A single acidic side chain, a glutamate on a helix, stands out at this site because most of its neighbours are greasy. It offers a binder a charge to pair with, while the isoleucine, leucines, valines and alanines around it offer surface to cover. The target is a SUF system NifU family Fe-S cluster assembly protein from Spirochaetales, a family that helps build iron-sulfur clusters.

Target sequence: MQIEQLYREVVLSHNKAQKNRRHLANASVSEHGVNPSCGDDITLELEITSDHRIRDISFVGSGCAISQASASILADLVRGKSVLEAKELFDLFFQMIEGDEADPRLLEASVFSAMAHMPARIRCAVLGWRTLEKALAPYWNEERQEPR

The binder is a helical minibinder of 89 residues.

Starting design: SRALRRFVEEELRRRIERAERQGVSPEVQRAFERAFREMLEDFDRVLERLAGLEDEEERERRMRRAARIYINFFVVVLYRIRKRIEAQQ

Co-folded model of the target and the binder:
């Protein structure tokens, strides 16, 4: 199987899937993300439990095939994880984008490793992850900040 | 480039071993082995194409980048094979 074909198949399957393209009945967080370069405009919705697990996550909106597929893959990866596990995946994803070897926990997100030197495509691939960072900032910053 | 090809082959084998650690069906095992061979054949074609570049430094850089991409993508190949076959069972 050629690498280019695998990449296209992963993107296509996620662009066609409806599993992650929905509104959540019990969203506790809703975060908007835009990428002006491509005209991407997505909203992530998350249901976060009191013990800080992501019970469910979804997205809606429009954008290029890359941003849509990346958001769908992100949803698959973090659903059911704690907010701290999601931070670990976030850090691993950006380490990979910076040129590091993809950690196996990234699963299908590993296909974006081919974009490390393609700035326009990188901006599309990271949009969902940057939106997640904003959505989870209260949880991630609390873990790093000392209590007053 | 012979050293790089051997490195990639060894890394792909380690990925199979890791994916099979918890046990997989004989059908998945056979599909993993087929994917391994096809991936190496495709990587060999990429190395042959890159061997035509005149700039030695650029050629080496692109070959190492291709190796990293192939190793990373192989994880995705194994995941999707297992998911597809196990969904049919």
């Amino acid at each position: 199987m050629q690498i280019e074909q695998l990449y296209r198949e992963v993107v296509l399957s996620h662009n066609k899937a409806q599993k992650n393209r929905r509104h959540l009945a019990n969203a506790s967080v809703s975060e908007h993300g835009v990428n002006p370069s491509c005209g991407d405009d997505i909203t992530l919705e998350l249901e976060i439990t009191s013990d800080h697990r992501i019970r469910d996550i979804s997205f809606v909106g429009s954008g290029c095939a890359i941003s849509q597929a990346s958001a769908s893959i992100l949803a698959d990866l973090v659903r059911g994880k704690s907010v701290l596990e999601a931070k670990e995946l976030f850090d691993l994803f950006f380490q990979m984008i910076e040129g590091d070897e993809a950690d196996p926990r990234l699963l299908e997100a590993s296909v974006f490793s081919a974009m490390a030197h393609m700035p326009a495509r990188i901006r599309c691939a990271v949009l969902g992850w940057r939106t997640l960072e904003k959505a989870l900032a209260p949880y991630w910053n609390e873990e790093r900040q000392e209590p007053r | 480039s012979r050293a790089l090809r051997r490195f990639v082959e060894e890394e792909l084998r380690r990925r199979i071993e890791r994916a099979e650690r918890q046990g997989v069906s004989p059908e998945v095992q056979r599909a993993f082995e087929r994917a391994f061979r096809e991936m190496l054949e495709d990587f060999d074609r990429v190395l042959e194409r890159l061997a035509g570049l005149e700039d030695e430094e650029e050629r080496e850089r692109r070959m190492r980048r291709a190796a990293r991409i192939y190793i990373n993508f192989f994880v995705v190949v194994l995941y999707r094979i297992r998911k597809r076959i196990e969904a049919q069972q």

The glutamate is target Glu108. In the starting design, binder Arg80 forms a salt bridge with it and also lies against target Val10. Both binder residues belong to helix 3, which supplies most of the interface. Phe73 covers target Ile3, Leu6, Val111 and Ala114, and Val76 and Val77 add to the cover over Leu6. Tyr79 rests on target Leu107 and Glu108, Tyr70 on Ile3, and Asn72 hydrogen-bonds to Ser113 and to the backbone of Ala102. Helix 2 reaches the start of the target chain through Glu38, Met39 and Asp42.

Structures and outcomes alike are computed here; none has been measured. Each step compares a mutated design with the running best, which at first is the starting design.

## Step 1: aspartate 42 to glutamate

The mutation is aspartate 42 to glutamate, on helix 2 of the binder, and the prediction sees practically no difference. The running best stays as it was. Asp42 sits against target Gln2, in the loop that begins the chain. Glu42 keeps that contact and adds a hydrogen bond to the Gln2 backbone. The two side chains carry the same charge and differ only in length, which probably explains why so little changes. The extra hydrogen bond brings no visible predicted benefit.

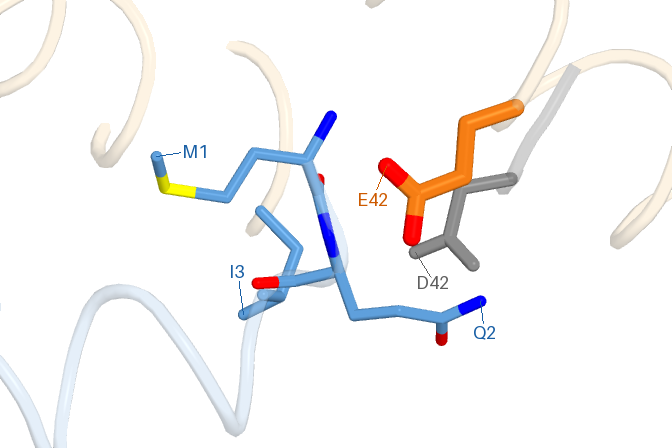
Aspartate 42 to glutamate, with the old side chain in gray, the new one in orange, and target Met1, Gln2 and Ile3 in blue. Only one of the repeated predictions is pictured each time, with dashes for its possible hydrogen bonds; only those that persist from model to model count as bonds in the text.

## Step 2: tyrosine 79 to histidine

Tyrosine 79 to histidine, on helix 3, comes out behind in the prediction, so the mutation is not kept. Tyr79 lies across two target residues, the greasy Leu107 and the acidic Glu108. His79 still touches Glu108 but loses Leu107. Histidine is aromatic too, but smaller and more polar than tyrosine, so it is likely a poorer partner for a leucine. Away from the mutation, binder Asp42 also loses its contact with target Gln2.

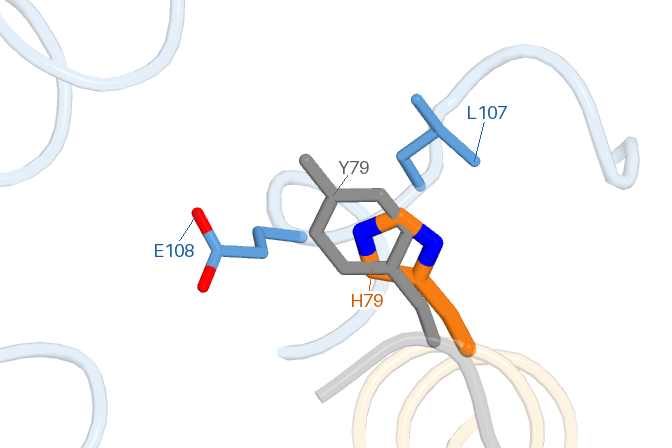
Tyrosine 79 to histidine, shown with target Leu107 and Glu108.

## Step 3: tyrosine 70 to leucine

With tyrosine 70 to leucine, also on helix 3, the modelled interface deteriorates badly, and the running best is unchanged. Tyr70 sits against target Ile3, near the start of the target's first helix. For the leucine variant the model cannot settle on a trustworthy arrangement of the two chains, so there are no new contacts to compare. Leucine is hydrophobic but lacks the aromatic ring and the hydroxyl group, and one or both may matter here.

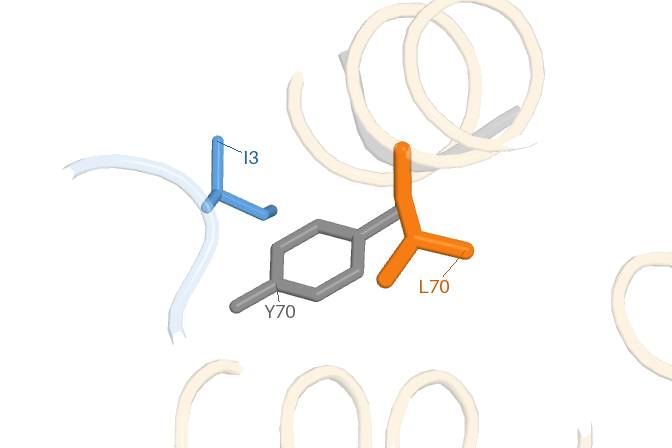
Tyrosine 70 to leucine, shown with target Ile3.

## Step 4: valine 75 to isoleucine

Valine 75 to isoleucine is expected to be a stronger binder, and it becomes the running best. Val75 on helix 3 only grazes target Pro104. Ile75 makes fuller contact with Pro104 and also reaches Ala102 and Leu107. Isoleucine is one carbon larger than valine and just as greasy, so the likely gain is more hydrophobic surface covered at a spot with room for it.

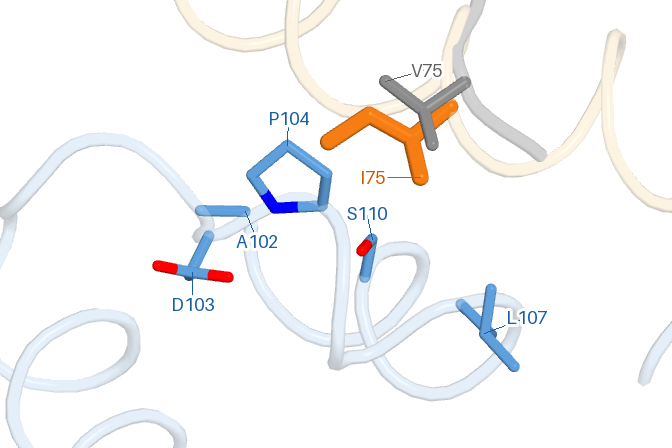
Valine 75 to isoleucine, shown with target Ala102, Asp103, Pro104, Leu107 and Ser110.

## Step 5: arginine 65 to glutamate

Arginine 65 to glutamate reverses a charge near the start of helix 3, yet the predicted effect is close to nil. The running best, with Ile75, carries on. Arg65 lies against target His117, in a loop at the edge of the site. Glu65 hardly meets that histidine. Meanwhile binder Arg68 gains a hydrogen bond to the backbone of target Ser113, which may offset the loss. That a reversed charge costs so little suggests that this position contributes little through its charge.

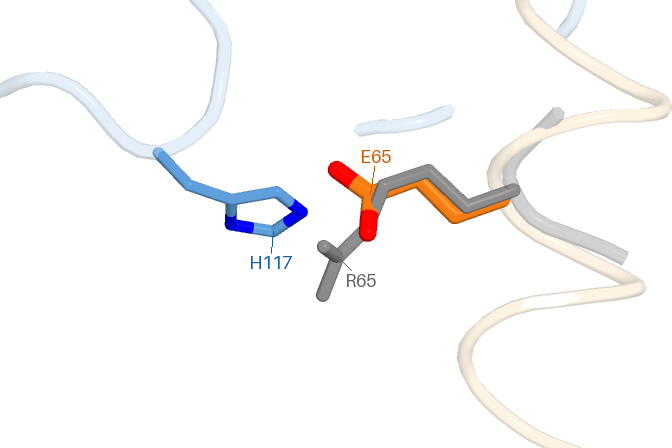
Arginine 65 to glutamate, shown with target His117.

## Step 6: arginine 68 to lysine

Arginine 68 to lysine leaves the prediction about level, and the running best is retained. The side chain of Arg68 hydrogen-bonds to the backbone of target Gly99, in a loop. Lys68 makes the same bond. Both residues are long and positively charged, so one can plausibly stand in for the other. Elsewhere, binder Arg18 now lies near target Arg105, a pairing of like charges that is unfavorable in principle but brings no clear predicted penalty.

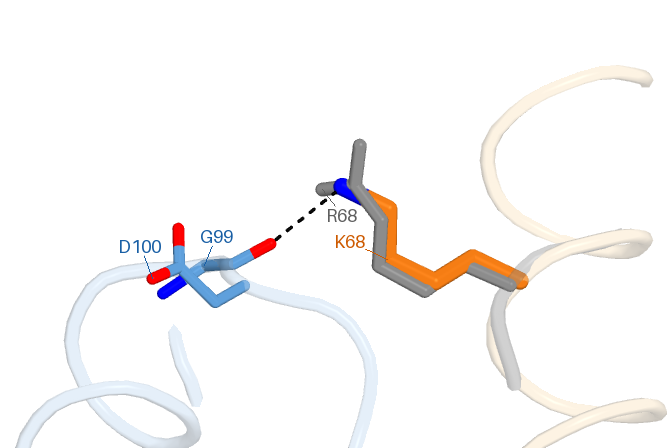
Arginine 68 to lysine, shown with target Gly99 and Asp100.

## Step 7: valine 76 to alanine

Valine 76 to alanine comes out ahead in the prediction and becomes the running best, now carrying Ile75 and Ala76. At first sight the contacts argue against it. Val76 covers target Leu6, Glu108, Ser110 and Val111, whereas Ala76 loses Leu6 and only skims the other three, along with Leu107. The neighbours, however, gain. The backbone of binder Asn72 hydrogen-bonds to target Ser110, Ile75 now touches Ser110, and Val77 takes up contact with Leu6. A smaller side chain may let the residues around it sit better against the target.

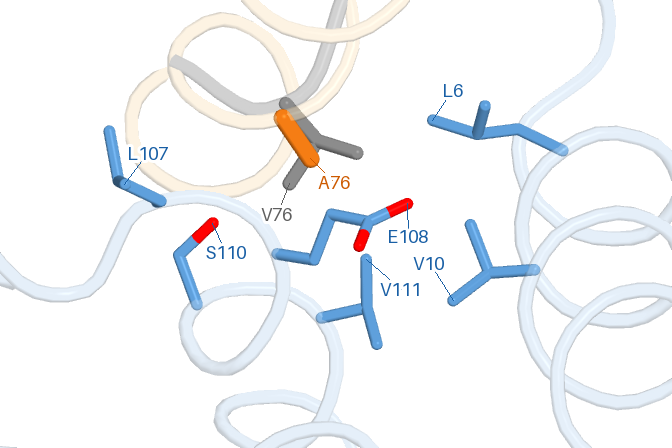
Valine 76 to alanine, shown with target Leu6, Val10, Leu107, Glu108, Ser110 and Val111.

## Step 8: tyrosine 79 to histidine, in the new background

Tyrosine 79 to histidine returns, this time beside Ile75 and Ala76, and again it is expected to be a weaker binder. The running best does not change. Here His79 keeps both of the tyrosine's contacts, with target Leu107 and Glu108, so the list of contacts does not explain the drop. Histidine's smaller, more polar ring remains a reasonable suspect, since it would cover the leucine less well even while touching it.

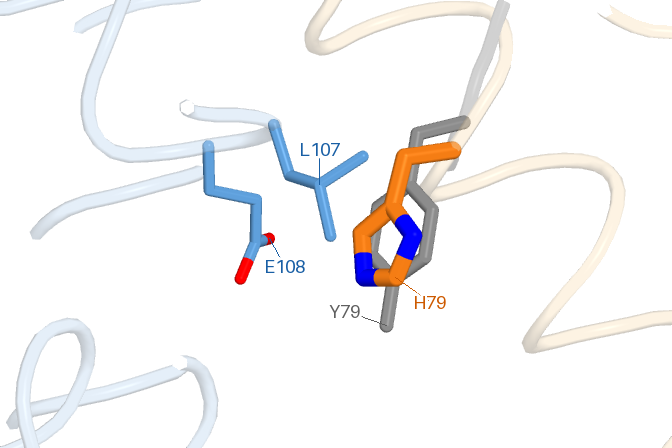
Tyrosine 79 to histidine in the later background, shown with target Leu107 and Glu108.

## Step 9: arginine 80 to leucine

Arginine 80 to leucine has a strongly negative predicted effect, and the running best stands. Arg80 does several jobs at once: it forms a salt bridge with target Glu108, hydrogen-bonds to Ser13, and lies along Val10 and Glu108. With Leu80, the model finds no arrangement it can trust. Leucine has neither charge nor hydrogen-bonding groups, so it can offer Glu108 no salt bridge, and this probably accounts for much of the loss.

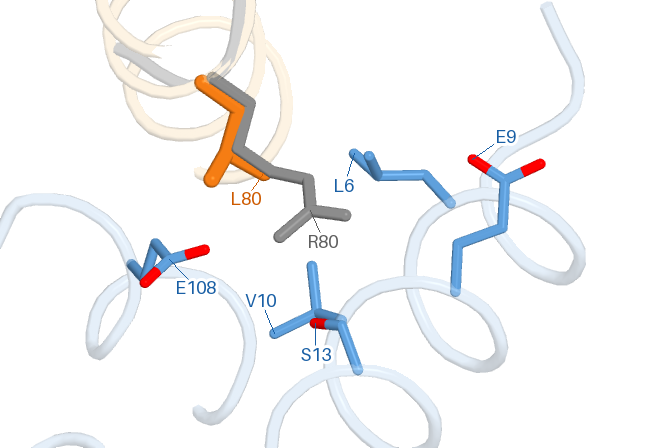
Arginine 80 to leucine, with the variant laid onto the earlier design's pose and target Leu6, Glu9, Val10, Ser13 and Glu108 drawn.

## Step 10: tyrosine 70 to isoleucine

Tyrosine 70 to isoleucine falls far behind in the prediction and is set aside. Unlike the leucine tried earlier at this position, Ile70 has a modelled contact to inspect, and it is the same one Tyr70 makes, with target Ile3. Touching Ile3 is therefore not enough. Neither leucine nor isoleucine has tyrosine's ring or hydroxyl, so the two results together point to something in the tyrosine itself, though the contacts do not show what.

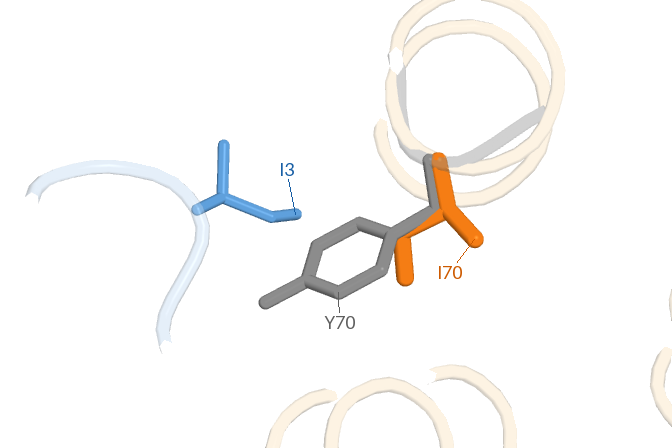
Tyrosine 70 to isoleucine, shown with target Ile3.

## Step 11: tyrosine 79 to leucine

For tyrosine 79 to leucine the modelled interface is much worse, and the running best remains. Tyr79 touches target Leu107 and Glu108, but the leucine variant yields no dependable placement of the two proteins. Histidine at this position costs less than leucine does. Since histidine keeps an aromatic ring and leucine does not, aromatic character probably matters here, with tyrosine's larger ring serving best.

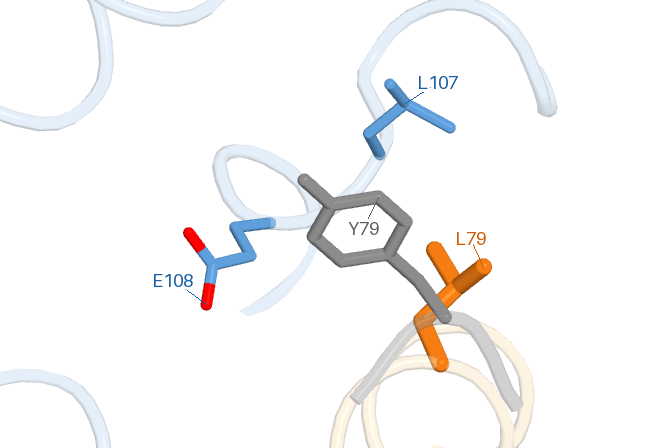
Tyrosine 79 to leucine, shown with target Leu107 and Glu108.

## Step 12: arginine 80 to lysine

Arginine 80 to lysine keeps the positive charge, yet it is expected to be a far weaker binder. The running best keeps its arginine. Lys80 holds the salt bridge with target Glu108 and the contact with Val10, and it gains one with Leu6. What disappears is the hydrogen bond to Ser13 and the packing against Glu108. Binder Glu38 gains a hydrogen bond to the Met1 backbone, without rescuing the prediction. Charge alone seems insufficient; arginine's larger head group, with more hydrogen-bonding capacity, may be what lysine cannot replace.

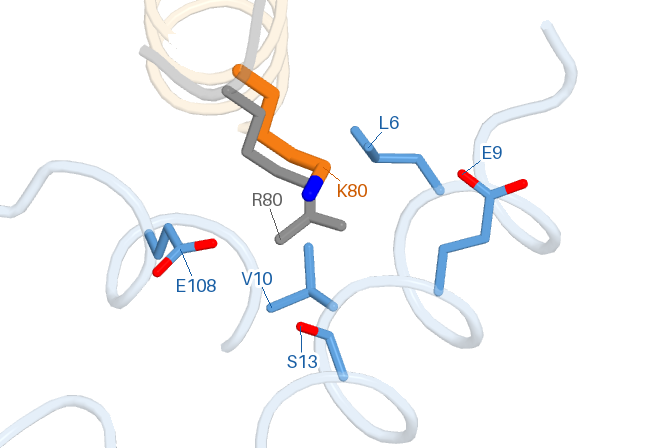
Arginine 80 to lysine, shown with target Leu6, Glu9, Val10, Ser13 and Glu108.

## Step 13: arginine 65 to tyrosine

Arginine 65 to tyrosine makes no real difference to the prediction, so the running best is kept. Tyr65 rests on target His117 just as Arg65 does. Nearby, binder Ile69 picks up Ser113 and Ile71 picks up Glu101, with no evident benefit. This position has now accepted a positive, a negative and an aromatic side chain at about the same predicted level, which fits a place at the rim of the interface.

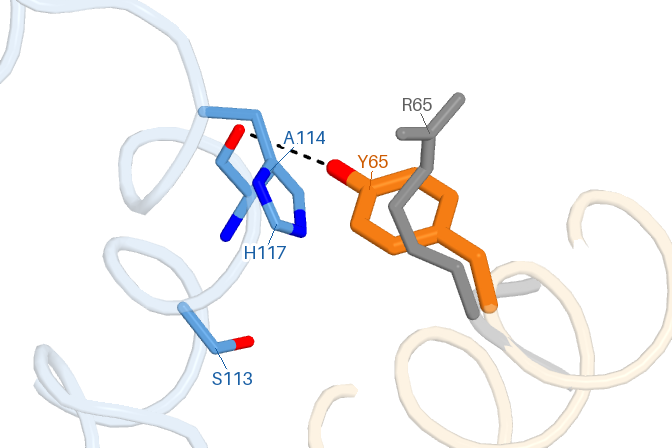
Arginine 65 to tyrosine, shown with target Ser113, Ala114 and His117.

## Step 14: valine 77 to leucine

Valine 77 to leucine has a positive predicted effect and joins Ile75 and Ala76 in the running best. The direct contact is the same before and after, with target Leu6. Around it, binder Ala76 now meets Glu108, while the Asn72 backbone loses its hydrogen bond to Ser110. Leucine is larger than valine and equally greasy, so fuller cover of Leu6 is a plausible reason for the gain.

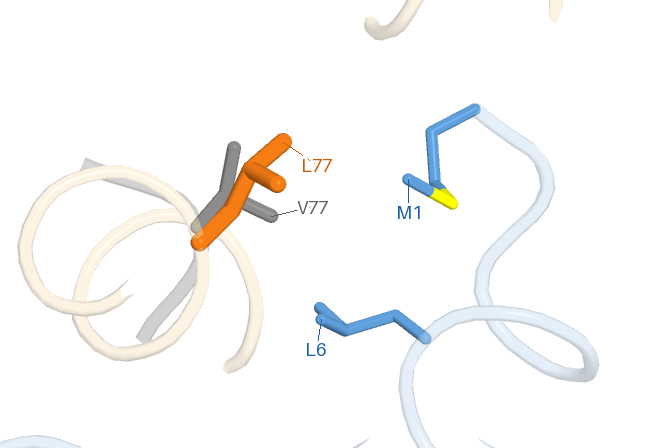
Valine 77 to leucine, shown with target Met1 and Leu6.

## Step 15: arginine 80 to serine

Arginine 80 to serine brings a steep predicted loss, and the running best is untouched. Arg80's salt bridge with target Glu108, its hydrogen bond to Ser13 and its contact with Val10 are all at stake, and the model offers no reliable pose for Ser80. Serine is polar but short and uncharged, so it cannot replace the salt bridge and probably cannot reach as far.

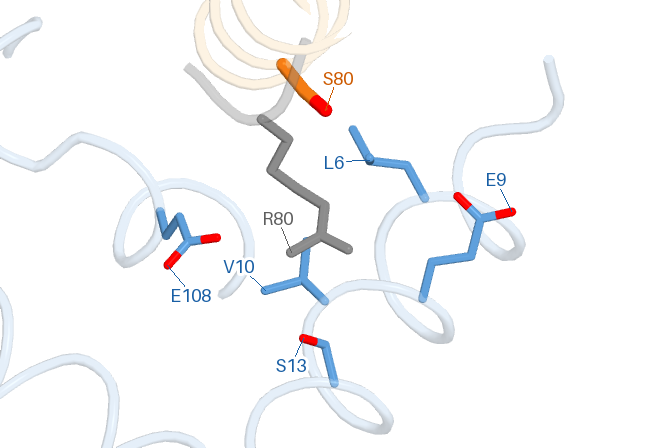
Arginine 80 to serine, shown with target Leu6, Glu9, Val10, Ser13 and Glu108.

## Step 16: phenylalanine 73 to methionine

With phenylalanine 73 to methionine the modelled interface improves, and the mutation is carried forward. Phe73 sits among target Ile3, Leu6, Tyr7, Val111 and Ala114, and Met73 touches the same five. The differences lie nearby: binder Ile69 gains contact with Ala114, and the backbones of Asn72 and Ala76 each hydrogen-bond to Ser110. Methionine is greasy like phenylalanine but more flexible, which may help the surroundings settle.

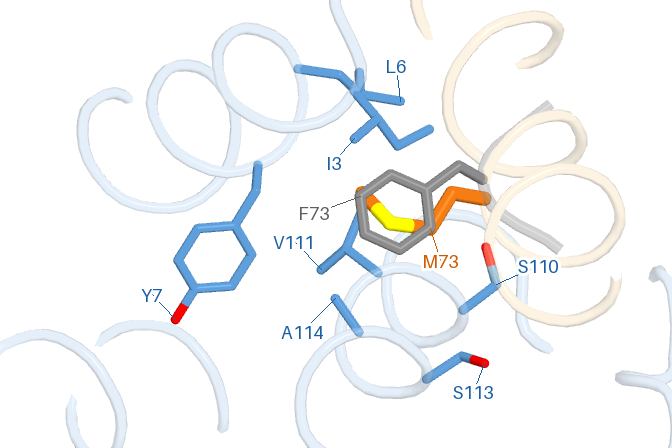
Phenylalanine 73 to methionine, shown with target Ile3, Leu6, Tyr7, Ser110, Val111, Ser113 and Ala114.

## The best design

The best design overall is the one from step 16. It carries Met73, Ile75, Ala76 and Leu77, and its predicted gain over the starting design is large.

Final design: SRALRRFVEEELRRRIERAERQGVSPEVQRAFERAFREMLEDFDRVLERLAGLEDEEERERRMRRAARIYINMFIALLYRIRKRIEAQQ

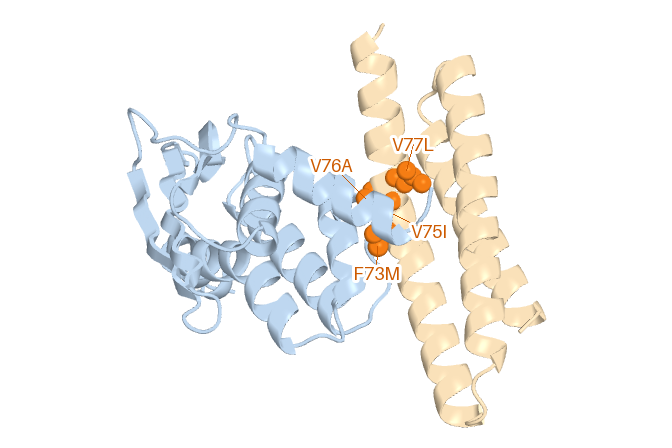
The whole final complex, with the target in pale blue, the binder in pale orange, and the side chains that differ from the start as orange spheres.

## What this target wants from a binder

The predictions favor a helix that joins one well-placed arginine to a close-fitting greasy face. Arginine at binder position 80, facing target Glu108, Ser13 and Val10, is the clearest requirement: leucine, serine and even lysine all cost a great deal. Keep tyrosine at 79, over Leu107 and Glu108, where histidine is worse and leucine much worse. Keep it also at 70, against Ile3, where leucine and isoleucine both fail badly in the prediction.

Between these anchors, size matters position by position. The predictions favor isoleucine at 75, near Ala102, Pro104 and Leu107; small alanine at 76, near Glu108 and Ser110; leucine at 77, over Leu6; and flexible methionine at 73, among Ile3, Leu6, Tyr7, Val111 and Ala114. Each gain was seen in the background of its own step, so none is certain to carry over to another design.

Positions 42, 65 and 68 tolerate the changes tried, which makes them more promising places to adjust other properties than to seek affinity. Above all, avoid treating a retained contact as proof of a good replacement: Ile70, Lys80 and His79 all keep contacts with the target, and all are predicted to bind less well.